# Mutating a minibinder against prefoldin subunit 2

The target is prefoldin subunit 2 from Cryptosporidium.

Target sequence: MSIEDKNKVIGEQISQLERKLKLLNNKISELTQDSKEHGLVLNAFEKVEPERRCFRVVGGVMVERNVKTVKPALEKEKAALDSAIVELEKQYDATEGELKSLIESLNKSSSDATPAQASSSSSSGVNVVSN

Starting binder: NDFLREAEELANRNGFKVEVAAVERASGRPVLYVVPDVEEEGEEVDERVRALVRELADILERALQ

Predicted complex (target, then binder):
């Protein structure tokens, strides 16, 4: 297997990780917005007595509840969202670390070839970052 | 924001205040929560409260189109 073949495989792996990071970021953003909106509703309920009537409307369907019932349910949903966000953030950080390691491997492989290529390709991104 | 201001104005026209009007916009369909500020009870008052909540839901759906 040639060095060029190995670099192509590493480049494909980098592309896969970049796509995974994008998907994770989109999901984190979605759940973060959901968690924020749950928090806004809970904040609005903070000053309200538990026995107060609360009408919940979704898609034209109106259901009468009270704050005592709705508030704990929203709190539980928000906690689940926040836990999911933390887990996704951990996956994002791990994936980002893998991506950085692969990029460093590719740069190191390019640096090892630079002295042999200095006569014809010396300036095409030849500053190799050891990070 | 603008929806909450409209909700307060509508409640005032119906002779009572809305203590809380909040919108959960998560994932597709908005969920409206309304806590009316009404001390009196009775069938007539209850009918007016439900009518207000339905009007607020209609306004919200139109605003989100």

All structures and binding outcomes here are computed predictions, not measurements.

## Step 1: Arg25Tyr and Asp46Pro

Arg25Tyr with Asp46Pro is predicted to weaken binding, so the starting design remains the current lead. On the binder's first strand, Arg25 has no stable partner, and Tyr25 only grazes target Asp34 and Glu37. In its second helix, proline removes the salt bridge from Asp46 to target Arg53. Proline also tends to disrupt helices, making it the likelier cause.

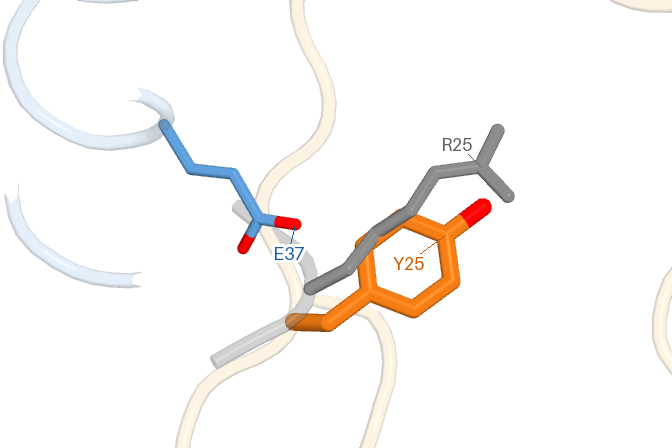
Arg25Tyr near target Glu37, with the old side chain gray, the new one orange and the target blue. Only one of the repeated predictions is pictured each time, with dashes for its possible hydrogen bonds; the discussion ignores those that don't recur across predictions.

## Step 2: Glu24Asn and Val34Met

Predicted binding weakens sharply with Glu24Asn and Val34Met. In the current lead, Glu24 lies near the like-charged target Glu77, while Val34, on the second strand, pairs its backbone with target Phe55. The variant cannot be placed reliably on the target, so its contacts offer no explanation.

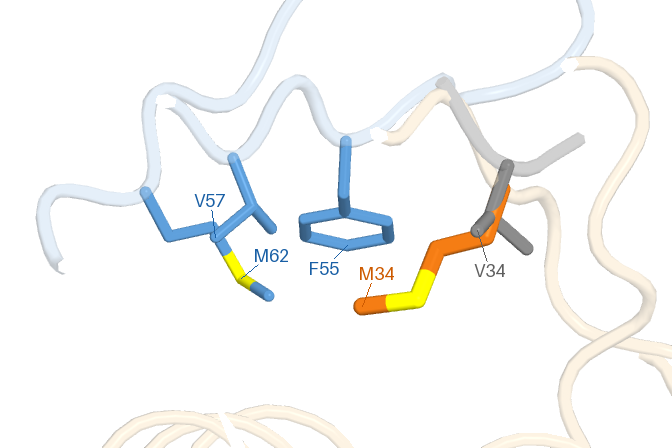
Val34Met with target Phe55, Val57 and Met62.

## Step 3: Arg25Tyr and Asp46Gln

Arg25Tyr and Asp46Gln leave predicted binding about the same and are not kept. Binder Tyr25 now rests against target His38 and hydrogen-bonds to Glu77, while Gln46 replaces the salt bridge to target Arg53 with a hydrogen bond. Only position 46 differs from step 1, so glutamine suits it better than proline, perhaps by preserving both the helix and a polar contact.

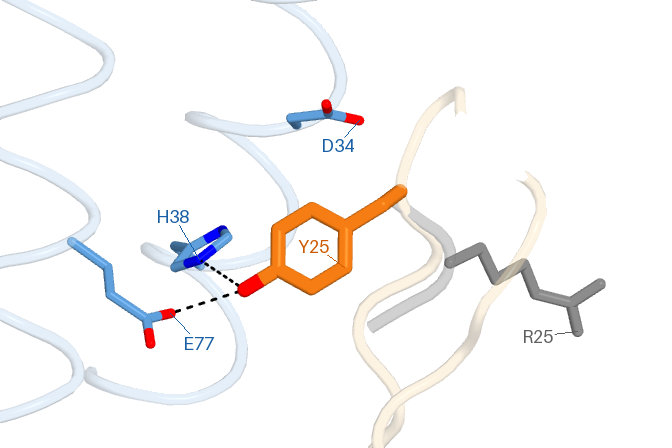
Arg25Tyr with target Asp34, His38 and Glu77, the old binder overlaid on the new pose.

## Step 4: Ala22Gly and Val31Ile

Together, Ala22Gly and Val31Ile are predicted to weaken binding. Binder position 22 trades a faint contact with target Val41 for a backbone hydrogen bond to Glu37, and Ile31 meets target Arg56 and Val58 as valine does. The binder shifts, gaining some contacts but losing others, including the hydrogen bond from its Tyr33 to target Arg56. Flexible glycine may loosen the first strand.

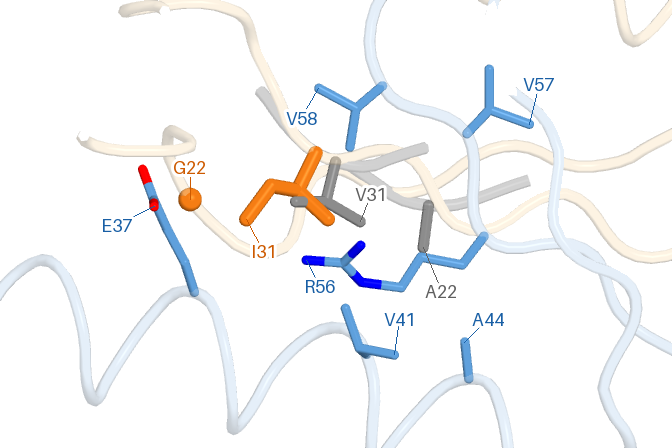
Val31Ile and Ala22Gly with target Glu37, Val41, Arg56 and Val58.

## Step 5: Glu24Arg and Arg25Asn

Glu24Arg with Arg25Asn is predicted to strengthen binding, and this variant becomes the current lead. The binder loses its negative charge near target Glu77, and the new Arg24 only brushes target Asp34, His38 and Leu81. Asn25 settles against that same glutamate, while binder Val23 and Leu32 gain packing on target Glu37 and Val57, respectively. Relief of charge repulsion is plausible, although either mutation could contribute.

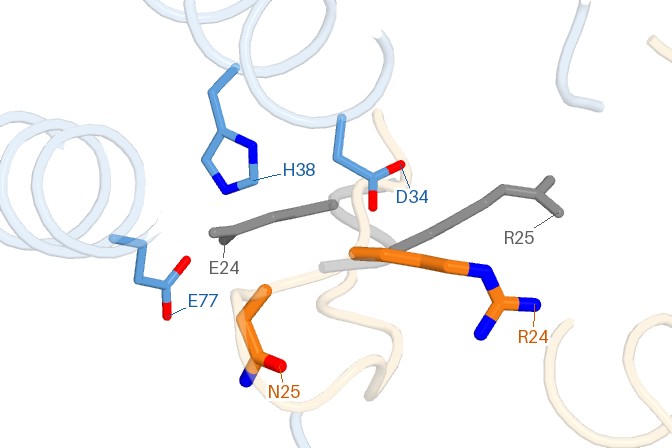
Glu24Arg and Arg25Asn with target Asp34, His38 and Glu77, the old binder overlaid on the new pose.

## Step 6: Leu32Trp and Arg50Asn

Binding is predicted to weaken greatly with Leu32Trp and Arg50Asn. Binder Trp32 retains leucine's backbone pairing and packing with target Val57. In the second helix, Arg50 lies against target Phe55 and Met62 and forms a salt bridge with Glu64, despite the target's positive Arg53 nearby. The shorter asparagine loses the bridge and most of the packing, which may explain the drop.

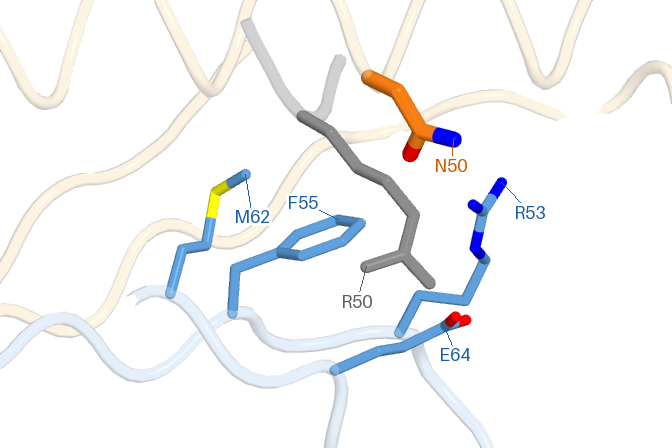
Arg50Asn with target Arg53, Phe55, Met62 and Glu64.

## Step 7: Val49Ala and Arg50Phe

Val49Ala plus Arg50Phe is predicted to weaken binding severely. Shrinking binder Val49 removes its contact with target Phe55. Phe50 still covers target Phe55 and Met62 but has no polar group to offer Glu64. Lost hydrophobic packing and the lost salt bridge could both matter.

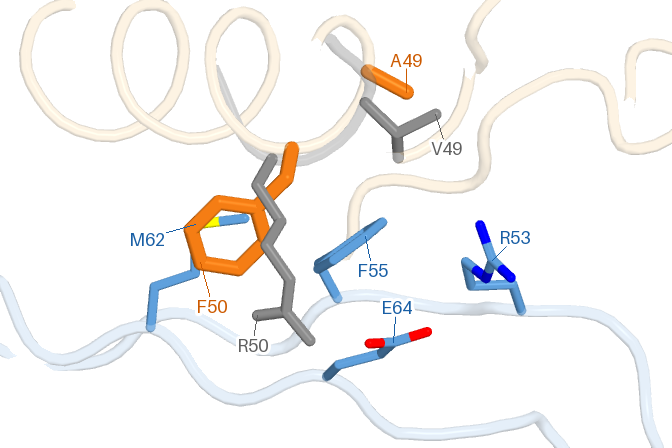
Arg50Phe and Val49Ala beside target Phe55, Met62 and Glu64.

## Step 8: Arg24Gln and Tyr33Arg

With Arg24Gln and Tyr33Arg, predicted binding is far weaker. Binder Arg24 makes only glancing contacts, whereas Tyr33 nestles against target Cys54, Arg56, Val70 and Leu74 and hydrogen-bonds to Arg56. No dependable pose emerges for the variant, but arginine seems poorly suited to a largely hydrophobic site that already holds a positive charge.

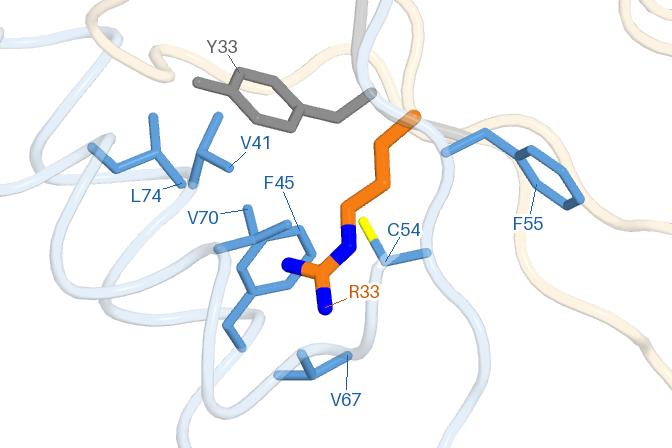
Tyr33Arg with target Phe45, Cys54, Val70 and Leu74, the variant overlaid on the earlier design's pose.

## Step 9: Ala26Met and Tyr33Arg

Pairing Ala26Met with Tyr33Arg is also predicted to weaken binding greatly. In the current lead, loop residue Ala26 sits against target Ala80 and Leu81, where methionine might be crowded. The variant's placement is again uncertain. Two large losses sharing Tyr33Arg cast suspicion on it, though neither tests it alone.

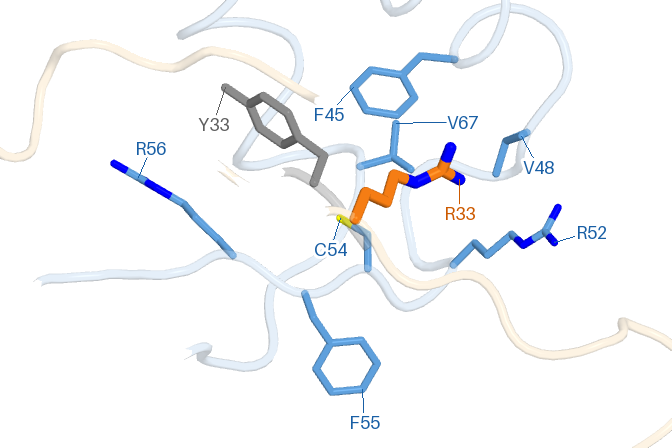
Tyr33Arg with target Phe45, Cys54 and Arg56.

## Step 10: Asn25Arg and Asp37Glu

Asn25Arg and Asp37Glu weaken predicted binding. Binder position 25 gives up its packing on target Glu77 and brings a positive charge near target Arg56. In the binder's loop, residue 37 only skims target Arg52 before and after, so the new repulsion is the more apparent explanation.

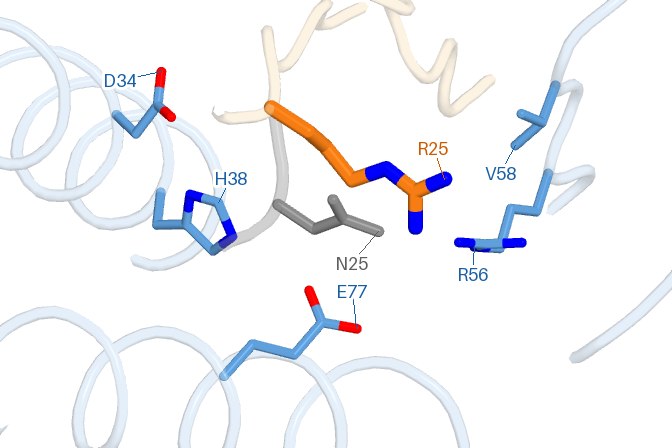
Asn25Arg with target His38, Arg56 and Glu77.

## Step 11: Asn25Gly and Val53Ala

Much weaker binding is predicted for Asn25Gly with Val53Ala. Binder Gly25 loses the contact with target Glu77 and scarcely reaches His38. In the second helix, Val53 presses on target Phe55 and Met62, whereas alanine only grazes Val57 and Met62. Both mutations remove packing, so both may contribute.

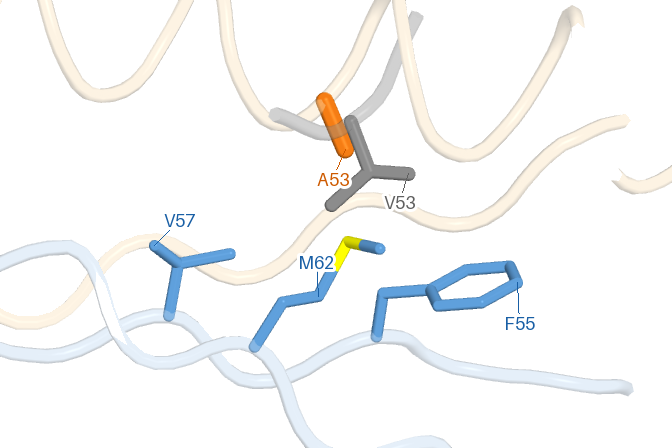
Val53Ala with target Phe55, Val57 and Met62.

## Step 12: Val35Trp and Val49Leu

Binding is predicted to strengthen with Val35Trp and Val49Leu, and both join the current lead. On the binder's second strand, Trp35 keeps valine's contacts with target Phe45 and Cys54 and reaches Val48 in place of Arg52, which binder Asp37 now lies against. Leu49 stays on target Phe55. The larger hydrophobic side chains probably fill these sites more completely, though their shares cannot be separated.

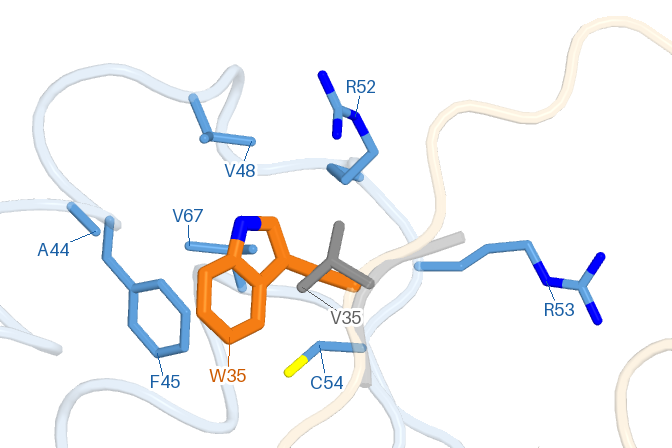
Val35Trp with target Phe45, Val48, Arg52 and Cys54.

## Step 13: Pro36Val and Asp37Leu

Pro36Val with Asp37Leu is predicted to weaken binding. Binder position 36 leaves target Phe55 for packing and a backbone hydrogen bond with Arg52, which residue 37 now hardly meets. Binder Glu39 also gains a salt bridge to that arginine. These gains apparently do not offset the lost packing, or perhaps the loss of proline's rigidity.

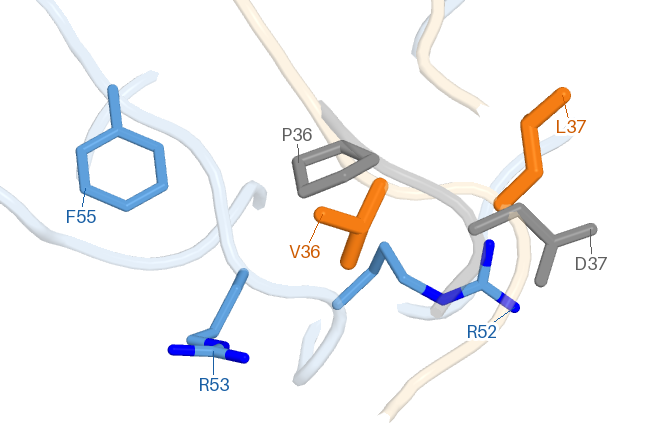
Pro36Val and Asp37Leu with target Arg52, Arg53 and Phe55.

## Step 14: Ala22Tyr and Arg50Tyr

Predicted binding is essentially unchanged by Ala22Tyr and Arg50Tyr, so the current lead stands. Binder position 22 loses only a marginal contact with target Glu37. Tyr50 lies on target Phe55 and Met62 and exchanges the Glu64 salt bridge for a hydrogen bond. Together with the asparagine and phenylalanine variants, this suggests that position 50 needs both packing and a polar link to target Glu64.

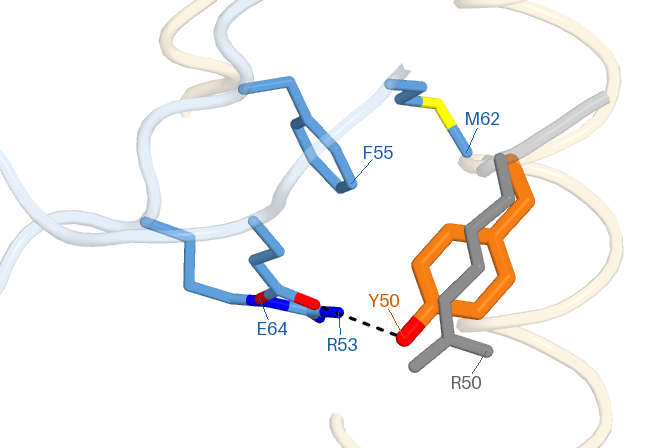
Arg50Tyr with target Arg53, Phe55, Met62 and Glu64.

## Step 15: Val23Ile and Pro36Val

The prediction for Val23Ile with Pro36Val is weaker binding. Binder Ile23 keeps valine's contacts with target Glu37 and His38, while position 36 again trades target Phe55 for a backbone hydrogen bond to Arg52. Binder Ala26, Trp35 and Asp37 each lose a packing contact too. The parallel with step 13 points toward keeping proline.

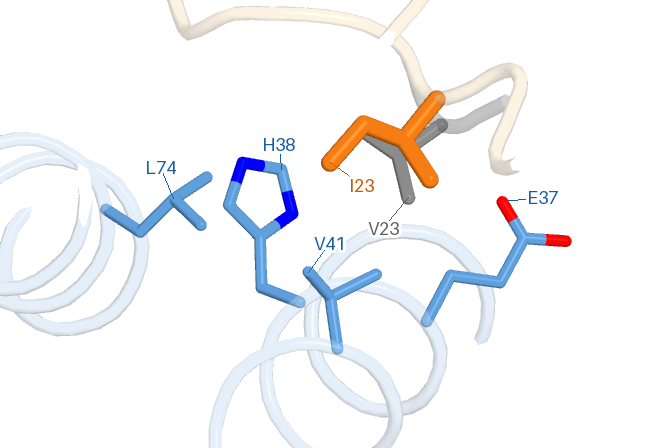
Val23Ile with target Glu37, His38, Val41 and Leu74.

## Step 16: Tyr33Trp and Asp46Tyr

Tyr33Trp and Asp46Tyr are predicted to weaken binding. Binder Trp33 preserves tyrosine's packing but not its hydrogen bond to target Arg56. Tyr46 replaces the salt bridge to target Arg53 with packing there and a hydrogen bond to Glu64. Binder Trp35 also moves from target Val48 to Val41. Any of these losses could outweigh the new contacts.

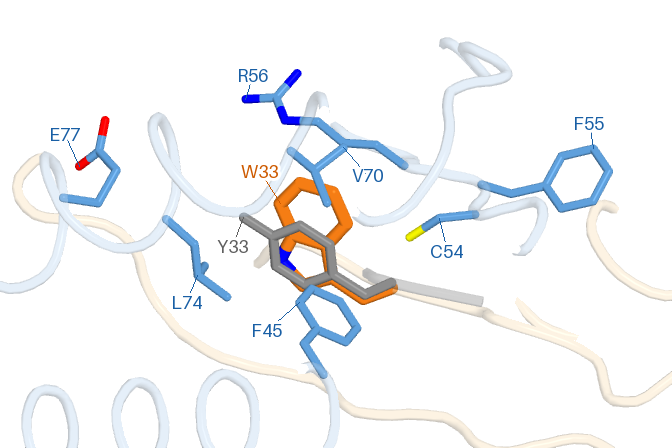
Tyr33Trp with target Cys54, Arg56, Val70 and Leu74.

## Step 17: Ala21Val and Asp46Glu

Ala21Val with Asp46Glu weakens predicted binding sharply. Binder Val21 meets target Val41 more fully than alanine does, and Glu46 keeps the salt bridge to target Arg53. Elsewhere, binder Trp35 and Asp37 lose their packing on target Val48 and Arg52, respectively. The contacts do not readily explain so large a drop.

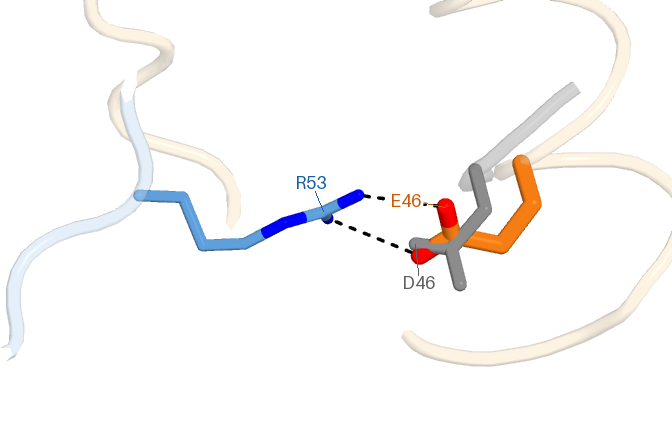
Asp46Glu beside target Arg53.

## Step 18: Arg24Leu and Trp35Ser

Arg24Leu and Trp35Ser are predicted to weaken binding. Binder position 24 keeps the same glancing contacts. Ser35 still meets target Cys54 and adds hydrogen bonds to Arg52 and the Arg53 backbone, but loses tryptophan's contacts with Phe45 and Val48. Polar bonds seem a poor substitute for covering this hydrophobic patch.

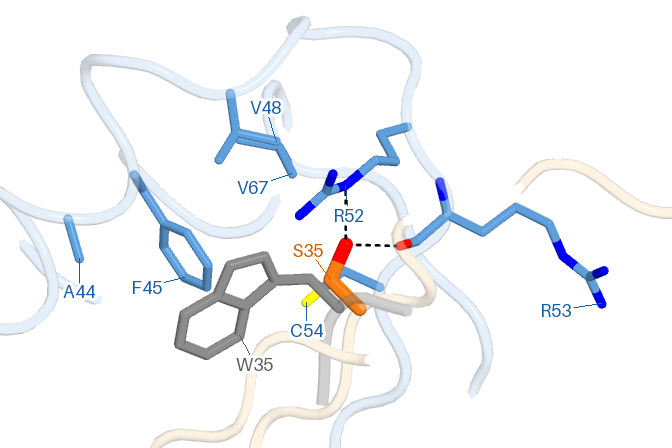
Trp35Ser with target Phe45, Val48, Arg52, Arg53 and Cys54.

## The design with Glu24Arg, Arg25Asn, Val35Trp and Val49Leu

The best design carries the mutations from steps 5 and 12 and is predicted to bind far more strongly than the starting binder, with a confidently modelled interface.

Final binder: NDFLREAEELANRNGFKVEVAAVRNASGRPVLYVWPDVEEEGEEVDERLRALVRELADILERALQ

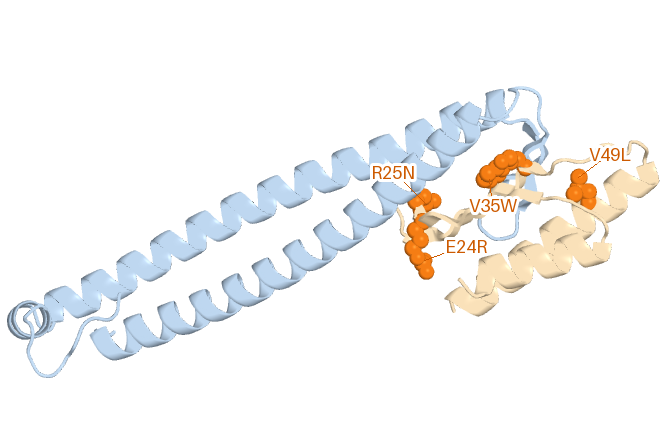
The final complex, with the target pale blue, the binder pale orange and the side chains that differ from the start as orange spheres.

## What this target wants from a binder

The predictions favor a binder strand whose residues 32 and 34 pair their backbones with target Val57 and Phe55. Along it, they favor Tyr33 for aromatic packing and a hydrogen bond to target Arg56, a large hydrophobic residue at 35 against target Phe45 and Val48, and Pro36 against target Phe55.

In the binder's second helix, they favor hydrophobic side chains such as Leu49 and Val53 over the target's Phe55 and Met62 patch, and Asp46 opposite target Arg53, with glutamine apparently tolerated. Position 50 suits arginine or tyrosine, which both pack and reach target Glu64.

Because the mutations come in pairs, preferences at single positions are mostly inferences. They argue against a negative charge at binder position 24, arginine at 25 or 33, proline at 46, and small side chains at 35, 49 or 53.